The starting design was an 85-residue minibinder that laid its second helix along a mostly helical surface of the target, the capping protein inhibiting regulator of actin dynamics-like protein from Carya illinoinensis.

Target sequence: MSPSLTPTQCSGTTIDSAFDIEGDNVMENEEKEFYRLKAENLEYDKEKEEKKLRHEDERLRLEAEKMVIEREKELNKICQEDERLRLEAQKVELALKDQDQRIMMMDVSAMPEMQRLYFQQLQREIMARRNTSKD

Starting design: SREEAMEAILRGMERRLEELKEEMEELKEEIRRLRAEGGGGAMARAAELQMELMYVRAMYYMLLRMYLQRFLQYLEEKRRRVRRR

A model of the two together, with the target as the first chain:
Amino acid sequence: MSPSLTPTQCSGTTIDSAFDIEGDNVMENEEKEFYRLKAENLEYDKEKEEKKLRHEDERLRLEAEKMVIEREKELNKICQEDERLRLEAQKVELALKDQDQRIMMMDVSAMPEMQRLYFQQLQREIMARRNTSKD
Amino acid sequence: SREEAMEAILRGMERRLEELKEEMEELKEEIRRLRAEGGGGAMARAAELQMELMYVRAMYYMLLRMYLQRFLQYLEEKRRRVRRR
């Protein structure tokens, strides 16, 4: 900040006396008041900028919090969908096990040859899968 | 997509399973009607339809097993996609 002050040209190097003392006193007081007002303006500008920075920091903090909440919400949705699919797969596995048992209990000897060969092969495949799983 | 292809196959199998169920019910009803009519001709025809019913039932069980296996595969693929998010 460069206020354009032309200092009143004073013959300050010559010490002259009582009359100039009052004039010098007035000029010095005006100069003090100018710098006082400038300091107040700088302090005001500093406070304004600090407030602006605090508001921006708070806004960024709130936005970050919002992003965390949305991420947690999305993760919860993913977890719920995976659990739904797990339960559905469990039901299908039980249905498949039940169907395999029905096939194993079939009396294939009463079937025409083509059907008998087909279901005998299927029974062998079911038995092979059961041996692989063993648990 | 791969998922859409799996869904299309499953829907096709579901439709075929329903068709086989309907065929089995039609055969059962005709067999009941023929046995109620009586006589040598009706009983011989009922025996022929009983053999056809056994064949259709076998096809139904085969397709149902294949369907359940494919459906399980489809569910595992969906779980992989969900877990990759």
């Amino acid at each position: 900040m460069s206020p354009s002050l032309t200092p009143t040209q004073c013959s300050g190097t010559t010490i002259d006396s009582a009359f100039d003392i009052e004039g010098d006193n007035v000029m010095e007081n005006e100069e003090k008041e100018f710098y006082r007002l400038k300091a107040e303006n700088l302090e005001y500008d500093k406070e304004k900028e600090e407030k602006k920075l605090r508001h921006e920091d708070e806004r960024l903090r709130l936005e970050a919090e919002k992003m965390v909440i949305e991420r947690e919400k999305e993760l919860n949705k993913i977890c719920q969908e995976d659990e739904r699919l797990r339960l559905e797969a469990q039901k299908v596995e039980l249905a498949l096990k039940d169907q395999d048992q029905r096939i194993m209990m079939m009396d294939v000897s009463a079937m025409p040859e083509m059907q008998r060969l087909y279901f005998q092969q299927l029974q062998r495949e079911i038995m092979a899968r059961r041996n692989t799983s063993k648990d | 997509s791969r998922e859409e292809a799996m869904e299309a196959i499953l829907r096709g199998m579901e439709r075929r399973l329903e068709e086989l169920k309907e065929e089995m019910e039609e055969l059962k009803e005709e067999i009941r009607r023929l046995r109620a009519e009586g006589g040598g001709g009706a009983m011989a025809r009922a025996a022929e339809l009983q053999m056809e019913l056994m064949y259709v039932r076998a096809m139904y069980y085969m397709l149902l097993r294949m369907y359940l296996q494919r459906f399980l595969q489809y569910l595992e693929e969906k779980r992989r996609r969900v877990r990759r998010r």

The binder's M51 to M62 sat against the target between Q99 and F119, its L68 to L75 covered the area around target V92, and its arginine-rich tail reached target D82 and I78. All structures and effects on binding described here were computed, not measured. Each mutant was built from and compared with the best design so far, called the reference.

## L75I

Binder L75 rested against target E88 and A89. In the L75I mutant, predicted recognition of the target was about equal to that of the reference, so leucine stayed. Isoleucine kept both neighbours and added target L85, while binder R83 lost its packing against target D82. The site appeared to accept either aliphatic shape.

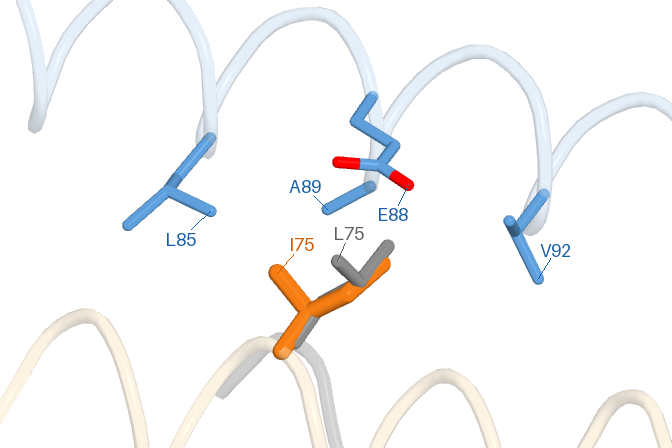
L75I beside target L85, E88, A89 and V92, with the old side chain in gray, the new one in orange and target residues in blue. Each close-up shows one of several predicted models, with close polar atoms joined by dashes; a bond that most other predictions lack is treated as absent in the text.

## R65L/L72E

Binder R65 formed a salt bridge with target D100 and touched L122, with the like-charged R129 nearby. Binder L72 sat among target A89, V92 and E93. Consider R65L/L72E, which greatly worsened predicted binding and was discarded. The mutant could not be placed reliably. Losing the salt bridge could have hurt, as could putting a carboxylate beside target E93.

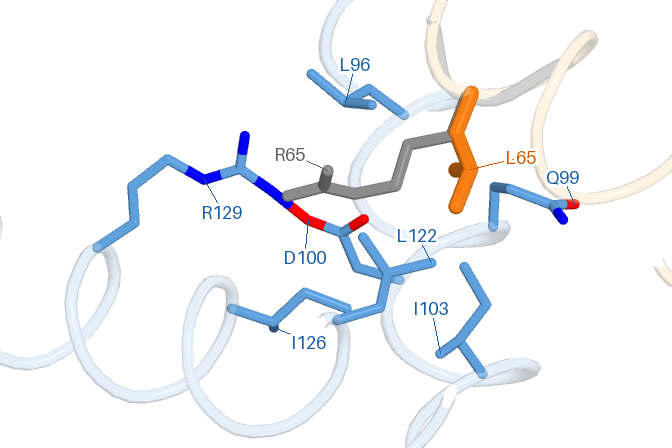
R65L overlaid on the reference pose, near target D100, L122 and R129.

## Y61T

Binder Y61 leaned on target Q99 and M106. Predicted affinity after Y61T was reduced, and the reference stood. No dependable pose emerged, but threonine may have been too short to reach the tyrosine's partners.

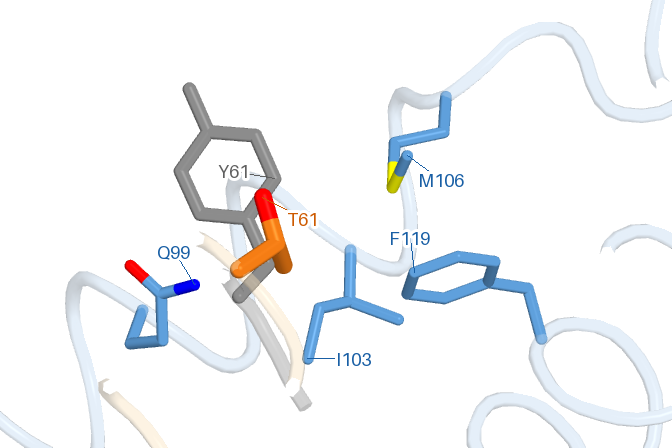
Y61T with target Q99, I103, M106 and F119.

## R79F

Binder R79 made a salt bridge to target D82 and lay along L85 and R86. The R79F mutant was one to drop, predicted to bind far worse. Its position on the target was uncertain. Phenylalanine offers a packing surface but no charge, so the missing salt bridge was a plausible cause.

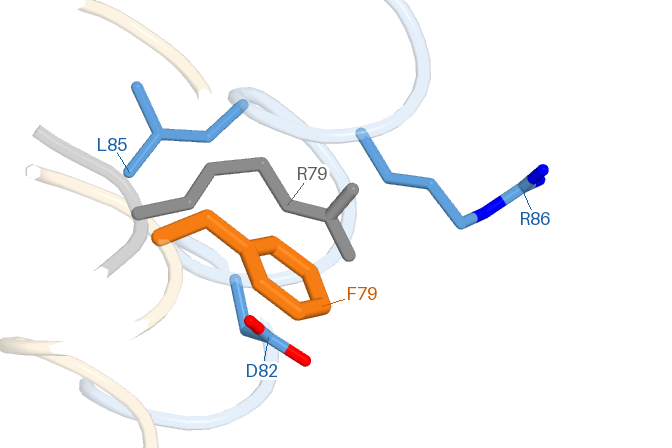
R79F with target D82, L85 and R86.

## M62Y/L68R

Binder M62 touched target Y118, and binder L68 nestled among target V92, A95 and L96. In the M62Y/L68R mutant, modelled recognition was far poorer than in the reference, and neither mutation was kept. There was no trustworthy pose to inspect. A charged arginine would probably suit that hydrophobic patch badly, though the bulkier tyrosine may also have contributed.

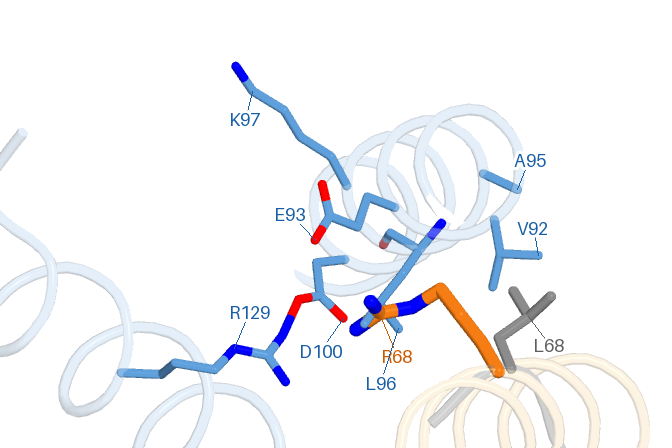
L68R overlaid on the reference pose, near target V92, A95 and L96.

## K78F/R79V

Binder K78 touched target L85 and lay near the similarly positive R84, while binder R79 paired with target D82. The K78F/R79V combination sharply worsened computed binding and was set aside. The binder found no well-defined placement. Any relief of repulsion at position 78 may have been outweighed by losing the salt bridge, but the two effects could not be separated.

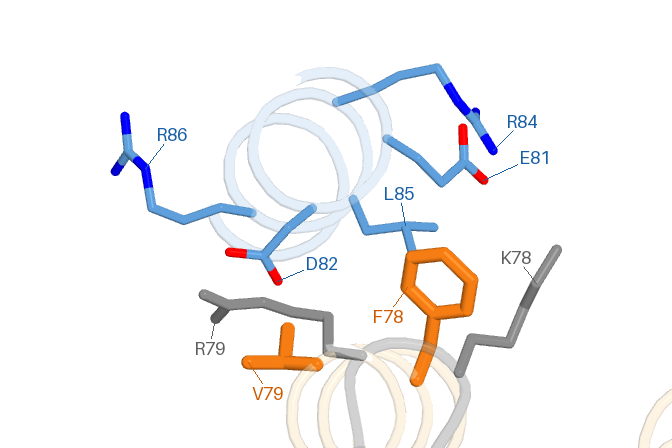
K78F/R79V overlaid on the reference pose, near target D82, R84, L85 and R86.

## L64F/L72F

Binder L64 contacted target Q99, and binder L72 fitted against target A89, V92 and E93. Expected affinity after L64F/L72F was much reduced, so both leucines stayed. The complex could not be modelled with confidence. Both mutations preserved hydrophobicity, which suggested that at least one ring had the wrong size or shape for its site.

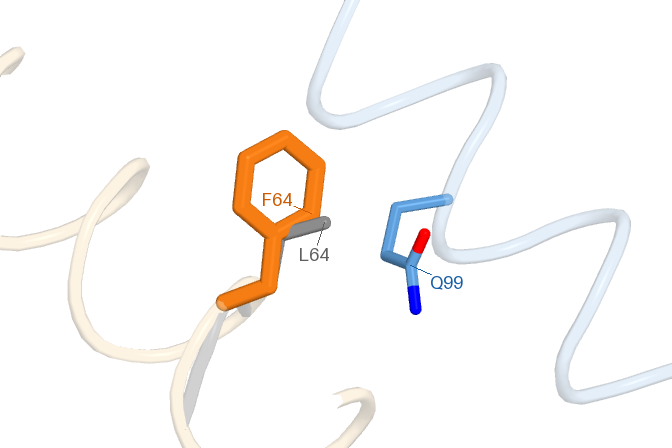
L64F overlaid on the reference pose, beside target Q99.

## K78W/V82W

Binder K78 lay by target R84 and L85, and binder V82 touched target I78, E81 and D82. The K78W/V82W mutant was dropped, as it was predicted to bind worse. The binder adopted a different pose, with W78 against target I78. Its W82 met the target's R71, E74 and L75 and made a backbone hydrogen bond to R71. The two large rings may not have fitted the original arrangement.

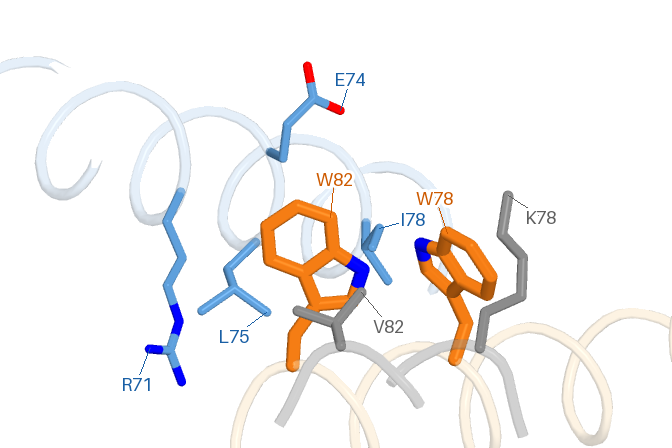
K78W/V82W with target R71, E74, L75 and I78, the reference binder overlaid on the mutant's pose.

## M51A/F71P

Binder M51 touched target P112, and binder F71 rested on target V92. In the M51A/F71P mutant, predicted recognition was far poorer, leaving the reference in place. No clear binding mode emerged. Proline lacks the backbone NH that a helix uses for hydrogen bonding, making F71P the likelier culprit, although trimming M51 could also have cost packing.

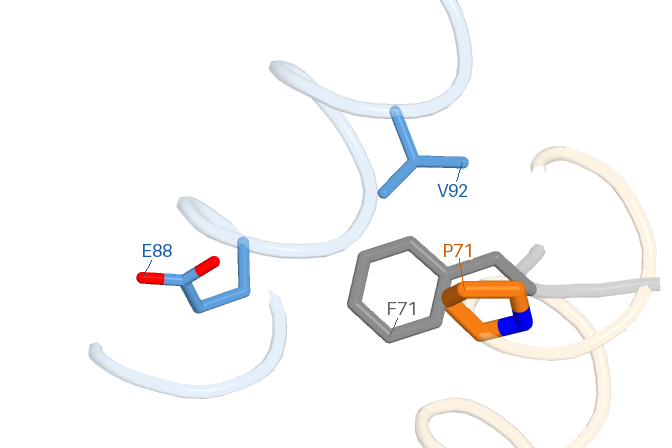
F71P with target E88 and V92.

## R65W/R79N

Binder R65 and R79 formed salt bridges with target D100 and D82, respectively. Consider R65W/R79N, which made modelled binding much worse and was not retained. The pose was unresolved. Neither replacement carries a charge, so the helix probably lost electrostatic anchoring at both sites.

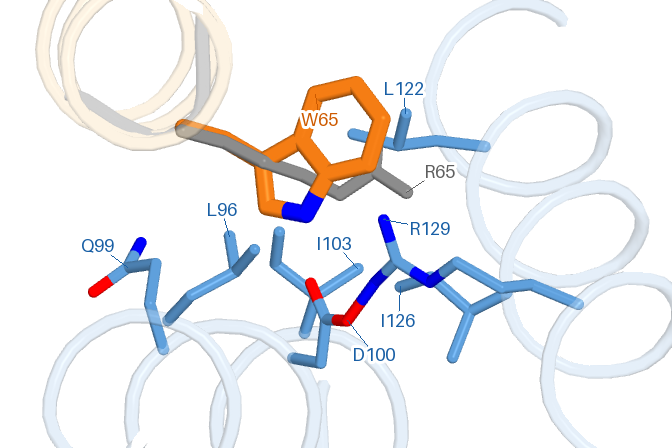
R65W overlaid on the reference pose, near target D100, I103, L122 and R129.

## Y55F/Y61E

Binder Y55 lay against target Q115, and binder Y61 against target Q99 and M106. Predicted affinity after Y55F/Y61E was improved, and this mutant became the reference.

F55 still touched Q115, while E61 hydrogen-bonded to Q99, including through a backbone interaction. Binder M51 and R85 lost their contacts with target P112 and I78. The new hydrogen bonding offered a plausible explanation, with glutamate providing a polar reach that threonine had lacked, but neither mutation was tested alone.

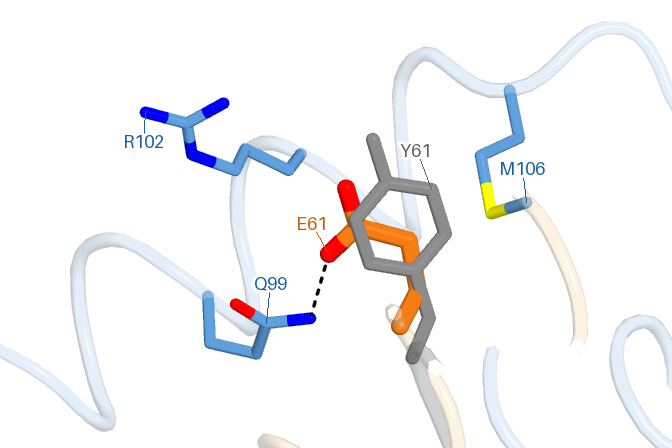
Y61E with target Q99, R102 and M106.

## F71K

The ring of binder F71 covered target V92. The F71K mutant was one to discard, expected to bind far worse than the new reference. The binder shifted to another pose, where K71 touched target L85. A flexible, charged lysine was probably a poor substitute for a hydrophobic ring against valine.

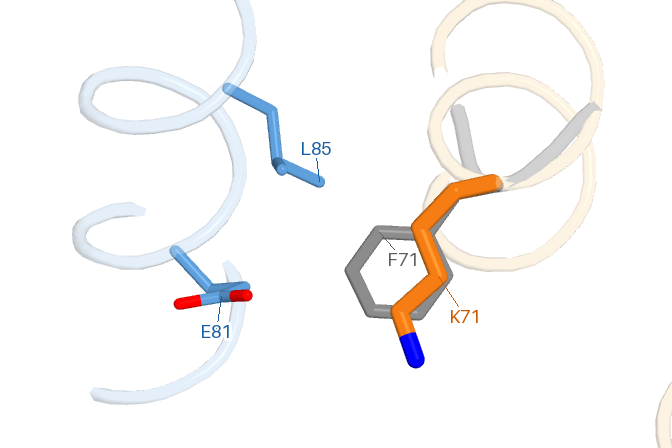
F71K with target E81 and L85, the reference binder overlaid on the mutant's pose.

## L72I/R79K

Binder L72 contacted target A89, V92 and E93, while binder R79 engaged target D82, L85 and R86. In the L72I/R79K mutant, computed recognition was far poorer than in the reference, and the pair was rejected. No reliable pose was available to explain it. Both swaps were conservative, but isoleucine branches closer to the backbone, and lysine lacks arginine's reach and forked hydrogen-bonding group. Either difference could have mattered.

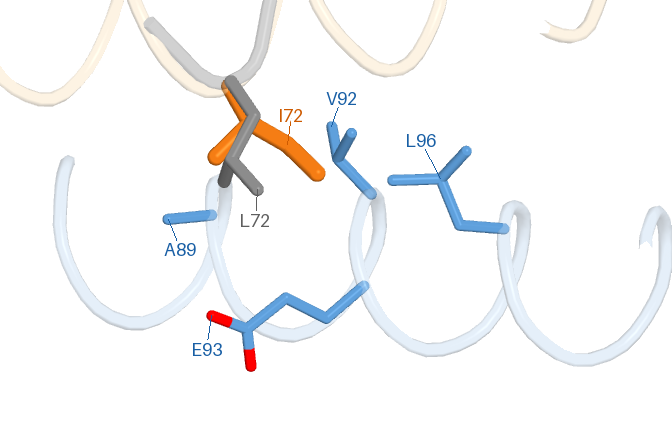
L72I overlaid on the reference pose, near target A89, V92, E93 and L96.

## A58F

In the reference, the small binder residue A58 touched only target F119. Consider A58F, which improved predicted binding and was carried forward alongside Y55F/Y61E.

The new ring reached target Q115 and Y118 as well as F119, probably filling space beside the aromatic pair that a methyl group had left open. Elsewhere, binder R65 gained a hydrogen bond to target Q99, and binder M54 and F71 picked up target M111 and E88. Binder L64 and Q69 eased away from target Q99 and L96.

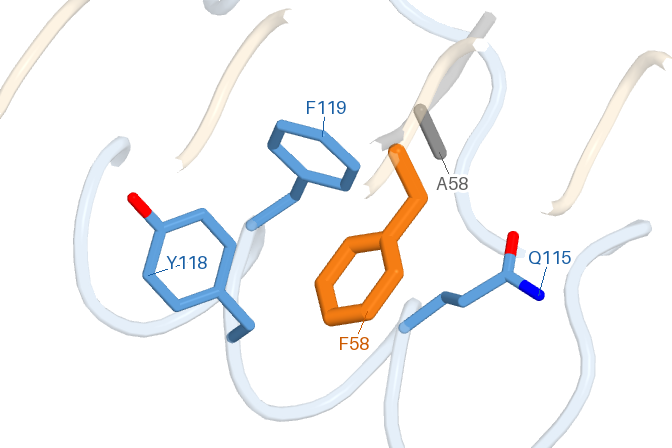
A58F with target Q115, Y118 and F119.

## E61R

Binder E61 now formed a salt bridge with target R102, besides hydrogen-bonding to Q99 and touching F119. Modelled affinity after E61R was reduced, so glutamate stayed.

R61 lay against target R102 and M106, and neither it nor binder R65 hydrogen-bonded to Q99. Among other shifts, target Q115 touched binder F55 in place of F58. Trading an attractive charge pair for two neighbouring positive charges, along with the lost hydrogen bonds, likely explained the decline.

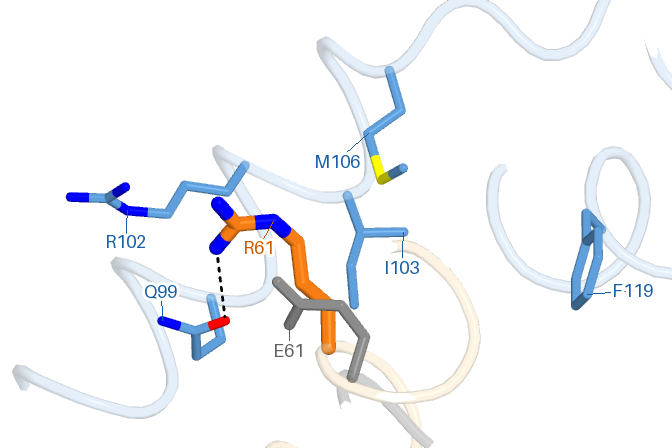
E61R with target Q99, R102, M106 and F119.

## L72I

Binder L72 still sat among target A89, V92 and E93. The L72I mutant brought no real gain or loss in predicted binding, and the reference was unchanged.

Isoleucine kept V92 and E93 but lost A89. Binder L64 and R65 gained contact with target Q99 and L96, while binder F71 left target E88. This tolerance pointed to R79K as the main problem in L72I/R79K, although that mutant had also lacked A58F.

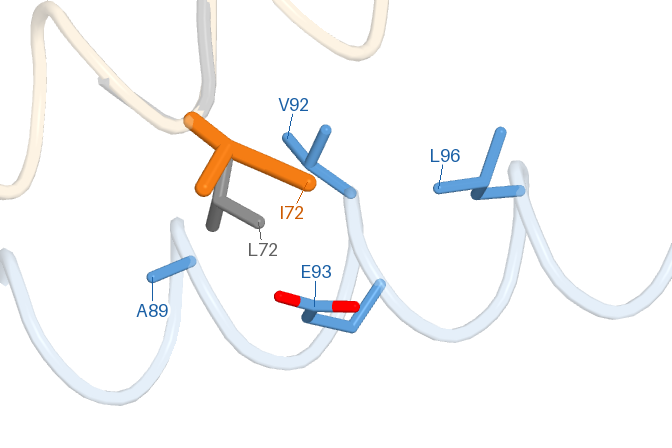
L72I with target A89, V92, E93 and L96.

## E61P/L64I

Binder E61 engaged target Q99, R102 and F119, whereas binder L64 only grazed Q99 and R102. In the E61P/L64I mutant, predicted recognition was far poorer than in the reference, and neither mutation was adopted.

P61 kept a backbone hydrogen bond to target Q99 and touched M106, and I64 settled against Q99. The glutamate's salt bridge and side-chain hydrogen bond were gone, binder R65 let go of Q99, and binder F58 lost target Q115. Those losses, plus strain from proline within a helix, were the likely cause, though L64I could have contributed.

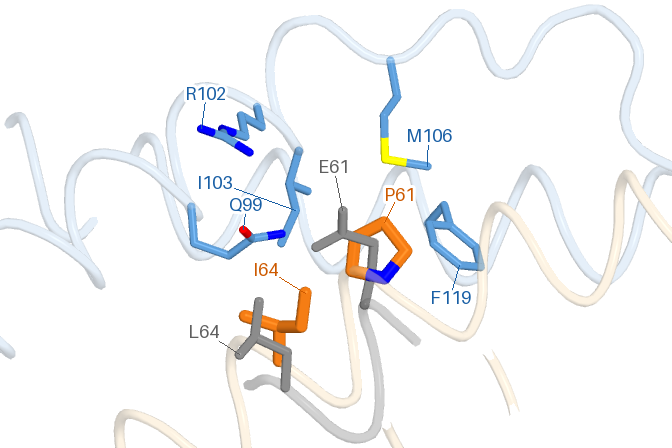
E61P/L64I with target Q99, R102, M106 and F119.

## What this target wants

The best design was Y55F/A58F/Y61E, which had a confidently modelled interface and was predicted to bind far better than the start.

Final design: SREEAMEAILRGMERRLEELKEEMEELKEEIRRLRAEGGGGAMARAAELQMELMFVRFMYEMLLRMYLQRFLQYLEEKRRRVRRR

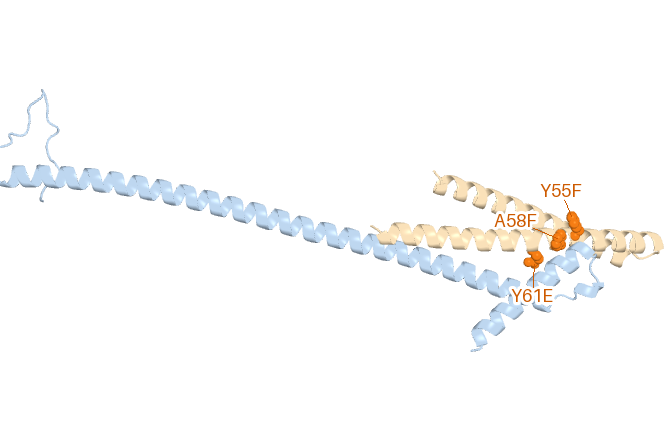
The whole final complex, with the target in pale blue, the binder in pale orange and the Y55F/A58F/Y61E side chains as orange spheres.

The predictions favored a continuous binder helix with a hydrophobic middle, where L68, F71, L72 and L75 covered the target from E88 to L96. Isoleucine was tolerated at 72 or 75 without benefit. Toward the start of the helix, they favored an aromatic ring at binder position 58 against target Y118 and F119, with M62 alongside. F55 was not among the final contacts, so its own value remained unclear.

They also favored matched charges along the helix: binder E61 with target R102, binder R65 with target D100, and binder R79 and R83 with target D82. E61 and R65 also hydrogen-bonded to target Q99. Single mutations supported glutamate at 61 and arginine at 79, whereas R65 was changed only in double mutants and R83 was never tested.

The predictions argued against threonine or arginine at binder position 61, lysine at 71, and every replacement tried for R79. Less directly, the double mutants warned against prolines in the binding helix, charges at 68 or 72, and large rings at 64 and 72 or at 78 and 82.